Designing a minibinder against a Gfo/Idh/MocA family protein

An exposed strand offers backbone groups that need hydrogen-bond partners, while the greasy side chains beside it need shelter from water. A binder must meet both demands at this site on a Gfo/Idh/MocA family protein from Gammaproteobacteria.

Target sequence: MWCDYAPKYDVIRQLLEDGVLGDLHTLLADHGEYFTTDHRIFNADLAGGPMMDLGSYLTSYALMVGGMPQEIVARGSATAEGLNGQTSMLFSWRNGMQGLLNTTLFSNTPGGAGVAGRQATLTIDGQFYAPGGFTLAASQGGQAL

Starting minibinder, 69 residues: EISIEEALKNKKGLEKFIELIKKILNDPSADSIVELVIFLASFIGNVKKISLSWDPESKTYEVRIRAED

Backbone model:
């Protein structure tokens, strides 16, 4: 569906395998796009809905970073047509990493994604679906106020 | 609000849980919950516990799926 993430995934996967981020703690991904109610994504006969079309990117990203989760909690609401209108998910992995993933058909959202480890944070630049690269930032401690 | 929780021992237990929620919900606006349960369960290798809550008035749901420890 969106092939322009393939080059990023190769580099990101290598960074994760090399342990550049250290112990992984938090994964984030968000995809929300507003669609009018006559769009095909709302058609139940065509198996539409955010988890079947948009959520597969979110879950594929989470599986790439952390593998199979220990637990998933999902909360959301249905459309009037009986489809997943919006869903937020918490993934929990055995190593203690948590993932927060969000998808909605009701609103445009910032669309960001990233993963934070003890030593560095990786941020996918721009909206999740836009072409682009990523930013890797070394961890800095908080400062006293 | 409808709330169902099951401890599952095998894959047939998950299939029976899915058939149970289809019967109890019996609501076209809840079809997305069945699809969601199936989709999320595919990412967890051996489901040991699953719970579902559904509010037909607000059309909101919560699903929790836990793998074997």
């Amino acid at each position: 569906m969106w092939c322009d993430y393939a080059p990023k995934y190769d580099v990101i996967r290598q960074l994760l395998e090399d342990g550049v981020l250290g112990d992984l703690h938090t994964l984030l991904a968000d995809h929300g796009e507003y669609f009018t109610t006559d769009h095909r994504i709302f058609n139940a006969d065509l198996a539409g809905g955010p988890m079947m079309d948009l959520g597969s990117y979110l879950t594929s990203y989470a599986l790439m970073v952390g593998g199979m989760p220990q637990e998933i909690v999902a909360r959301g609401s249905a459309t009037a047509e009986g489809l997943n209108g919006q869903t937020s998910m918490l993934f929990s992995w055995r190593n203690g990493m948590q993932g927060l993933l969000n998808t909605t058909l009701f609103s445009n959202t910032p669309g960001g994604a990233g993963v934070a480890g003890r030593q560095a944070t990786l941020t996918i630049d721009g909206q999740f679906y836009a072409p682009g690269g990523f930013t890797l930032a070394a961890s800095q401690g908080g400062q006293a106020l | 609000e409808i709330s169902i929780e099951e401890a599952l021992k095998n894959k047939k237990g998950l299939e029976k849980f899915i058939e149970l929620i289809k019967k109890i919900l019996n609501d076209p606006s809840a079809d997305s919950i069945v699809e969601l349960v199936i989709f999320l369960a595919s990412f967890i290798g051996n489901v040991k516990k699953i719970s579902l809550s559904w509010d037909p008035e607000s059309k909101t749901y919560e699903v929790r799926i836990r793998a074997e420890d």

The binder's third strand pairs with the target strand running from Gln70 to Ala78, and its second helix lies against the target's Met51, Thr59 and Leu63. Each step makes one or two swaps in the parent sequence, the best design so far. All structures and binding effects here are computed, and it would take experiments to confirm them.

Step 1 combines Lys49→Ser, at a second-strand position with no steady target contact, and Asp69→Asn at the binder's tail, where aspartate hydrogen-bonds to the target's Gln70. The modelled interface deteriorates sharply. No reliable bound arrangement emerges, so contacts cannot explain the loss, and both swaps are dropped.

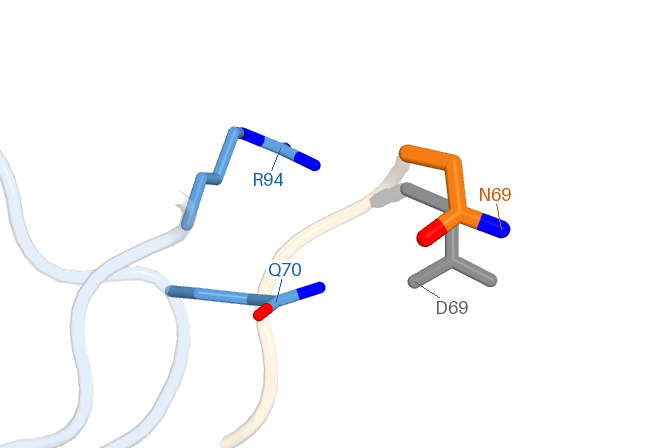
Asp69→Asn near target Gln70 and Arg94, with the old side chain gray, the new one orange and target residues blue. Only one of the repeated predictions is pictured each time, with dashes for its possible hydrogen bonds; only those that persist from model to model count as bonds in the text.

Step 2 tries Phe43→Tyr in the helix and Ala67→Trp in the pairing strand. Phenylalanine touches the target's Thr59 and Leu63, and alanine pairs with its Gln70 backbone. The combination is predicted to diminish binding and is discarded. Tyrosine adds a hydrogen bond to target Ser60 and tryptophan spreads from Met68 to Ile72, but binder Ile44 shifts off the target strand. The added bulk may disturb the fit.

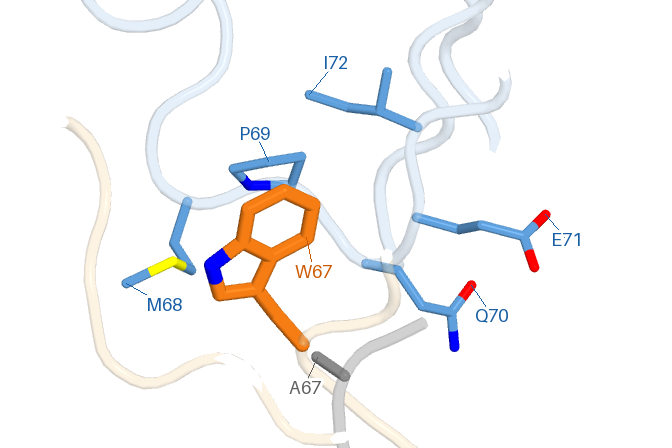
Ala67→Trp beside the target stretch from Met68 to Ile72.

Step 3 makes two helix swaps, Phe39→Gln and Leu40→Val. The original residues rest on the target's Met51 and Thr59, and on its Ile72, respectively. Here the modelled interface deteriorates greatly, and the parent sequence stands. Valine still reaches Ile72, but glutamine keeps only Met51. Lost hydrophobic coverage is a likely cause, though either swap could be responsible.

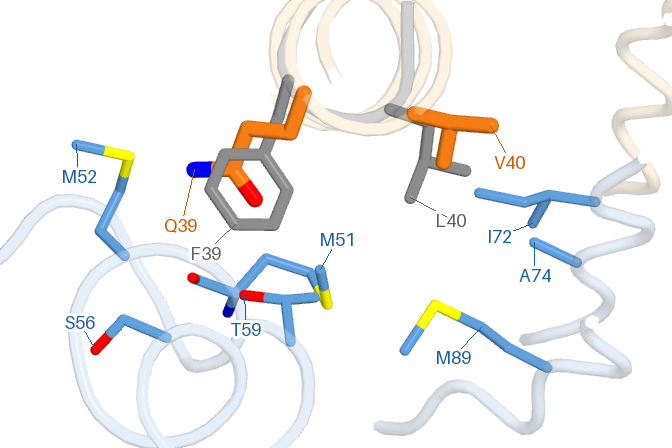
Phe39→Gln and Leu40→Val, with target residues including Met51, Thr59 and Ile72.

Step 4 is Lys59→Arg, at a strand position whose backbone pairs with target Ala78. Predicted binding hardly moves, so lysine stays. Arginine adds contacts from Ala78 to Ala80, perhaps offset by a lost salt bridge between binder Arg66 and target Glu71.

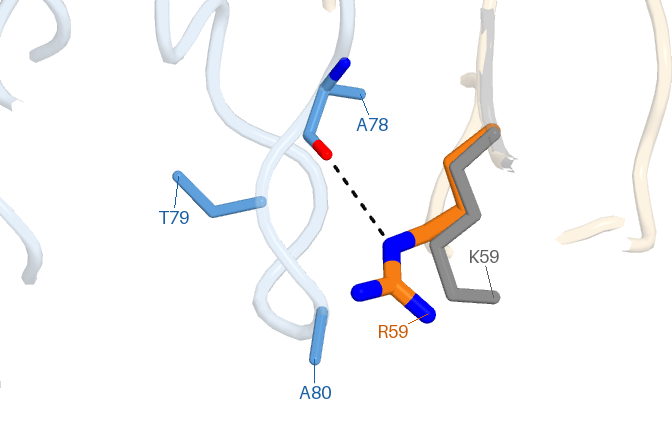
Lys59→Arg alongside target Ala78, Thr79 and Ala80.

Step 5 brings Glu68→Gln to the tail, where the backbone hydrogen-bonds to target Arg94. The modelled interface is about as good as before, and the swap is not kept. That bond survives, as one might expect when it does not involve the binder's side chain.

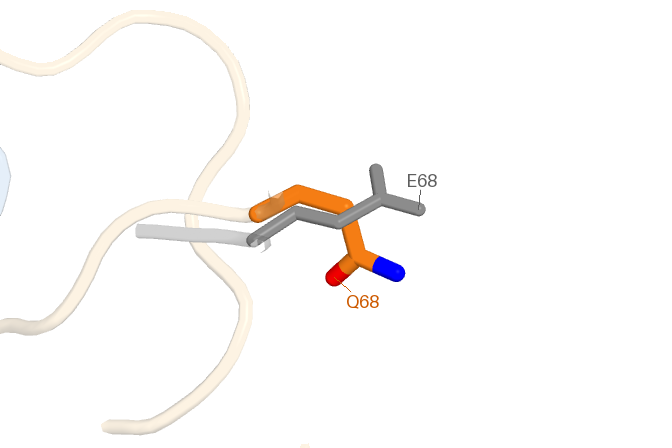
Glu68→Gln, with no target residue close enough to draw.

Step 6 applies Phe43→Ile to the helix position facing target Thr59 and Leu63. The modelled interface improves, and Ile43 joins the parent sequence. Isoleucine touches the same residues, so the contacts alone do not explain the gain. A compact, branched side chain may fit this patch better than a broad ring.

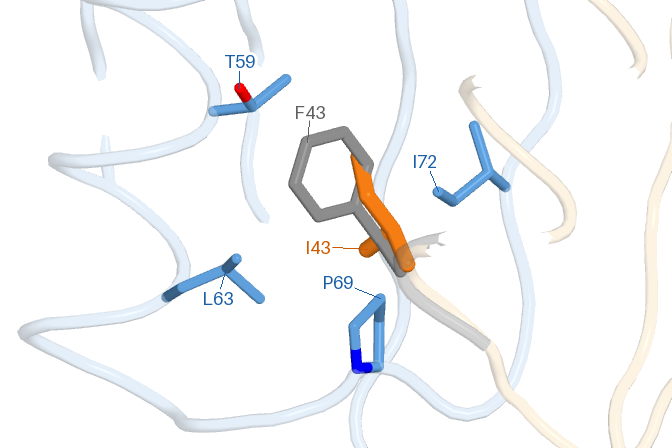
Phe43→Ile among target Thr59, Leu63, Pro69 and Ile72.

Step 7 pairs Glu62→Ala in the strand with Glu68→Thr in the tail. Glu62 lies against the target's Val73 and forms a salt bridge with its Arg75, while Glu68 makes the backbone bond to Arg94. Together the swaps are predicted to diminish binding severely, and neither is kept. Threonine preserves the backbone bond, but alanine only grazes the target, making the lost charge pair and packing the likelier cause.

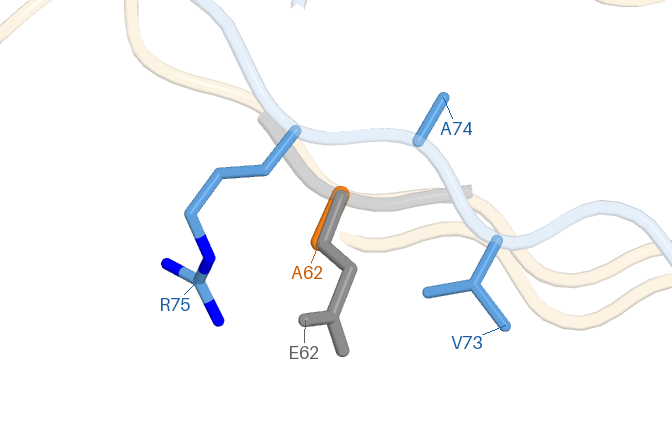
Glu62→Ala opposite target Val73, Ala74 and Arg75.

Step 8 tests Ser32→Glu early in the helix, where serine nestles against the target loop of Gly82, Leu83 and Asn84. The modelled interface deteriorates, so serine remains. Glutamate hydrogen-bonds to the Leu83 backbone but loses Asn84, possibly because a long, charged side chain cannot sit as close.

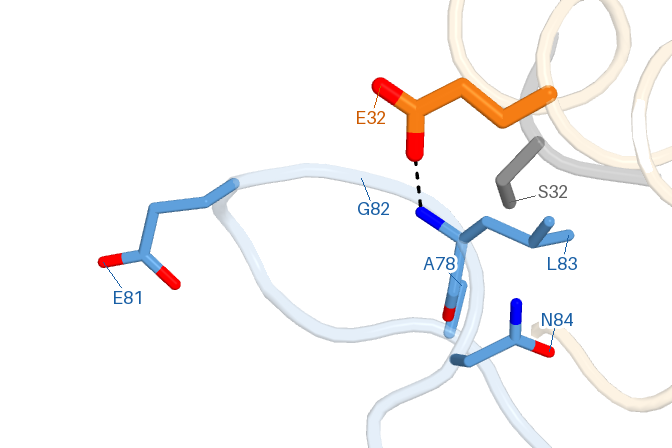
Ser32→Glu by target Ala78 and the loop from Glu81 to Asn84.

Step 9 shortens a helix side chain that has no steady target contact, with Glu35→Asp. Predicted binding stays level and the parent sequence is unchanged. Aspartate finds no lasting partner either, which probably explains the indifference.

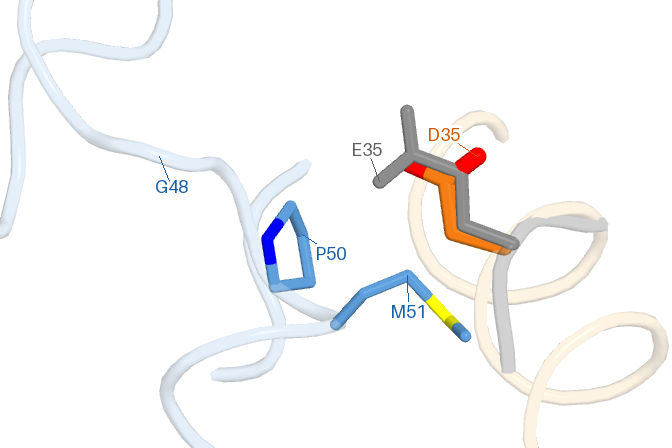
Glu35→Asp near target Gly48, Pro50 and Met51.

Step 10 tries Ser32→Asn, replacing the serine that hydrogen-bonds to target Gly82 and Asn84. This swap is predicted to diminish binding and is set aside. Asparagine keeps the Gly82 bond but, like glutamate, loses Asn84. Since it is neutral, size looks a better explanation than charge.

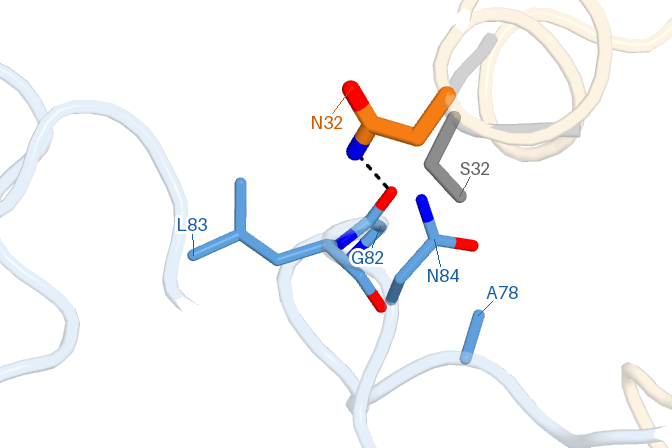
Ser32→Asn with target Ala78, Gly82, Leu83 and Asn84.

Step 11 combines Ser32→Ala, facing the same loop, with Ile65→Val, where the strand backbone pairs with target Ile72. The pair is predicted to boost binding, and both swaps enter the parent sequence. Alanine keeps the Asn84 contacts and bonds backbone to backbone with Gly82, while valine settles against Ile72. Binder Glu35 now reaches target Gly49 and Met51. Smaller side chains may let the binder seat more closely, though neither swap can be credited alone.

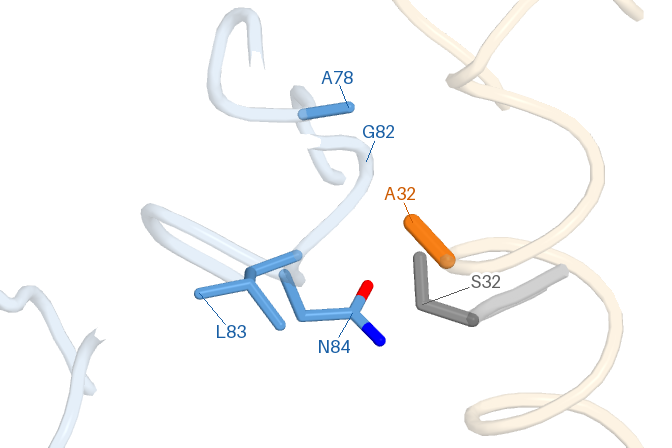
Ser32→Ala with target Ala78, Gly82, Leu83 and Asn84.

Step 12 introduces Ile38→Pro in the helix and Asp69→Asn in the tail. Isoleucine touches target Met52, and aspartate hydrogen-bonds to target Gln70. The modelled interface deteriorates markedly, and both swaps are dropped. Proline makes no steady contact, binder Glu35 loses its hold on Met51, and residue 69 trades Gln70 for a backbone bond to target Arg94. Proline lacks an amide hydrogen and may distort the helix, but Asp69→Asn also featured in step 1 and could contribute.

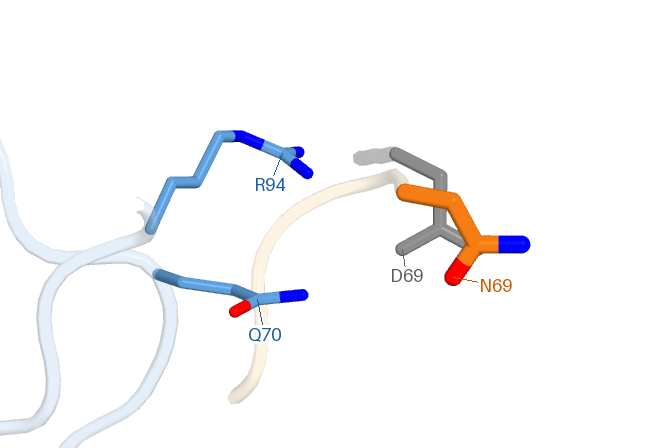
Asp69→Asn near target Gln70 and Arg94.

Step 13 changes the strand with Tyr61→Ser and Arg66→Gln. Tyrosine covers the target from Gly76 to Ala78 and hydrogen-bonds to its Asn84, while arginine forms the salt bridge with Glu71. These swaps are predicted to diminish binding greatly, so the parent sequence holds. Serine bonds only to Gly76, and glutamine replaces the salt bridge with a hydrogen bond. Losing the ring, the charge or both probably accounts for the drop.

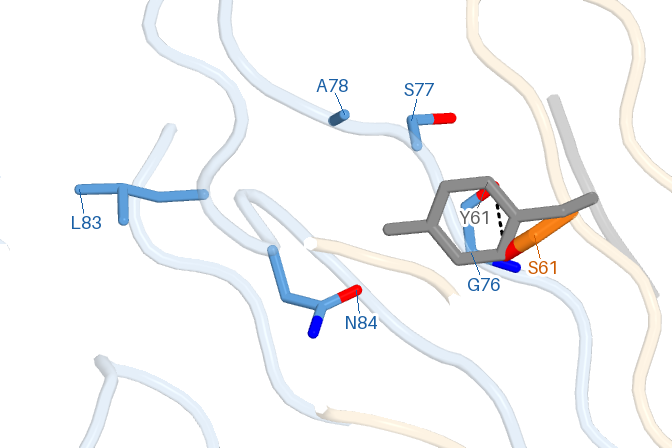
Tyr61→Ser beside target Gly76, Ser77, Ala78, Leu83 and Asn84.

Step 14 is Leu36→Met, at a helix position touching target Met51 and Ala74. There is little change in predicted binding, and leucine stays. Methionine keeps Met51 and exchanges Ala74 for target Asn84 and Thr87, apparently an even trade.

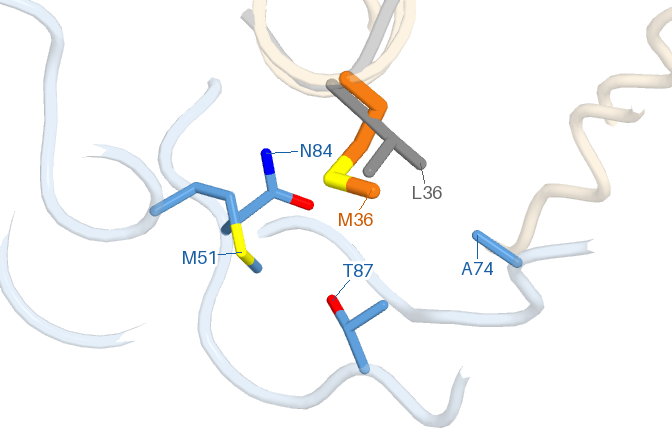
Leu36→Met among target Met51, Ala74, Asn84 and Thr87.

Step 15 joins Glu35→Asp with Val63→Ile. Glutamate now hydrogen-bonds to the target's Asn84 and to its backbone at Gly49, Met51 and Met52, while valine pairs with target Ala74 along the strand. Predicted binding is essentially unchanged, and neither swap is adopted. Isoleucine keeps the backbone pairing, but aspartate loses glutamate's contacts. Those bonds may add little net benefit, or isoleucine may compensate.

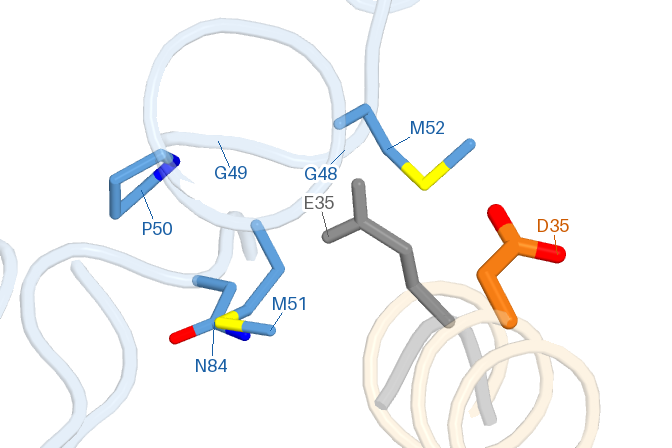
Glu35→Asp near target Gly48 through Met52, and Asn84.

Step 16 makes Val34→Ile at a helix position without a steady target partner. The modelled interface holds level, so valine remains. Isoleucine also stays clear of the target, presumably leaving its extra carbon little to do.

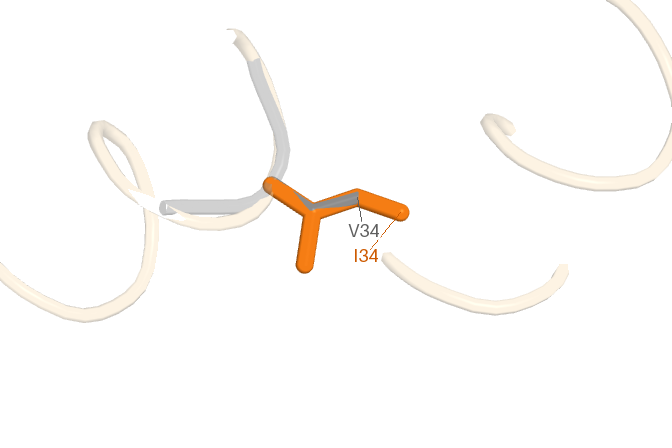
Val34→Ile, with no target residue near enough to draw.

The best design is the one from step 11, carrying Ser32→Ala, Phe43→Ile and Ile65→Val. Its modelled interface improves greatly on the start and is predicted with confidence.

Final sequence: EISIEEALKNKKGLEKFIELIKKILNDPSADAIVELVIFLASIIGNVKKISLSWDPESKTYEVRVRAED

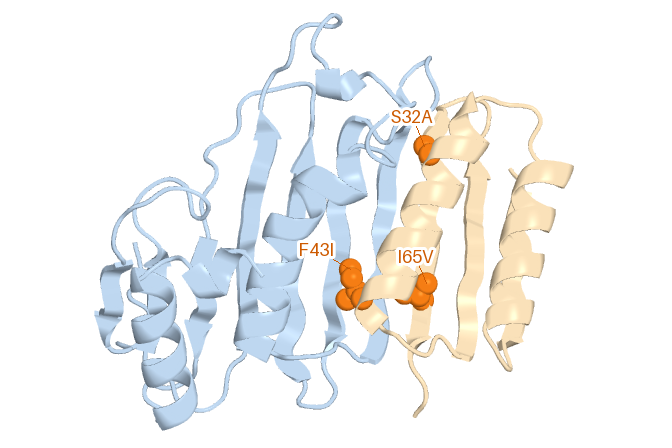
The final complex, with the target pale blue, the binder pale orange and side chains that differ from the start as orange spheres.

For this target, the predictions favor a binder strand whose backbone pairs through positions 61, 63, 65 and 67, with an aromatic Tyr61 and complementary charges: Glu62 facing target Arg75, and Arg64 and Arg66 facing target Glu71. On the binder's helix, they favor a small residue at 32, hydrophobic side chains at 36, 38, 39, 40 and 44, and isoleucine over phenylalanine at 43. They argue against larger polar residues at 32. With less certainty, because the swaps came in pairs, they also discourage proline in the helix, extra bulk at 43 and 67, trimming the side chains at 39, 40 and 61, removing the strand's salt bridges, and replacing Asp69 with asparagine.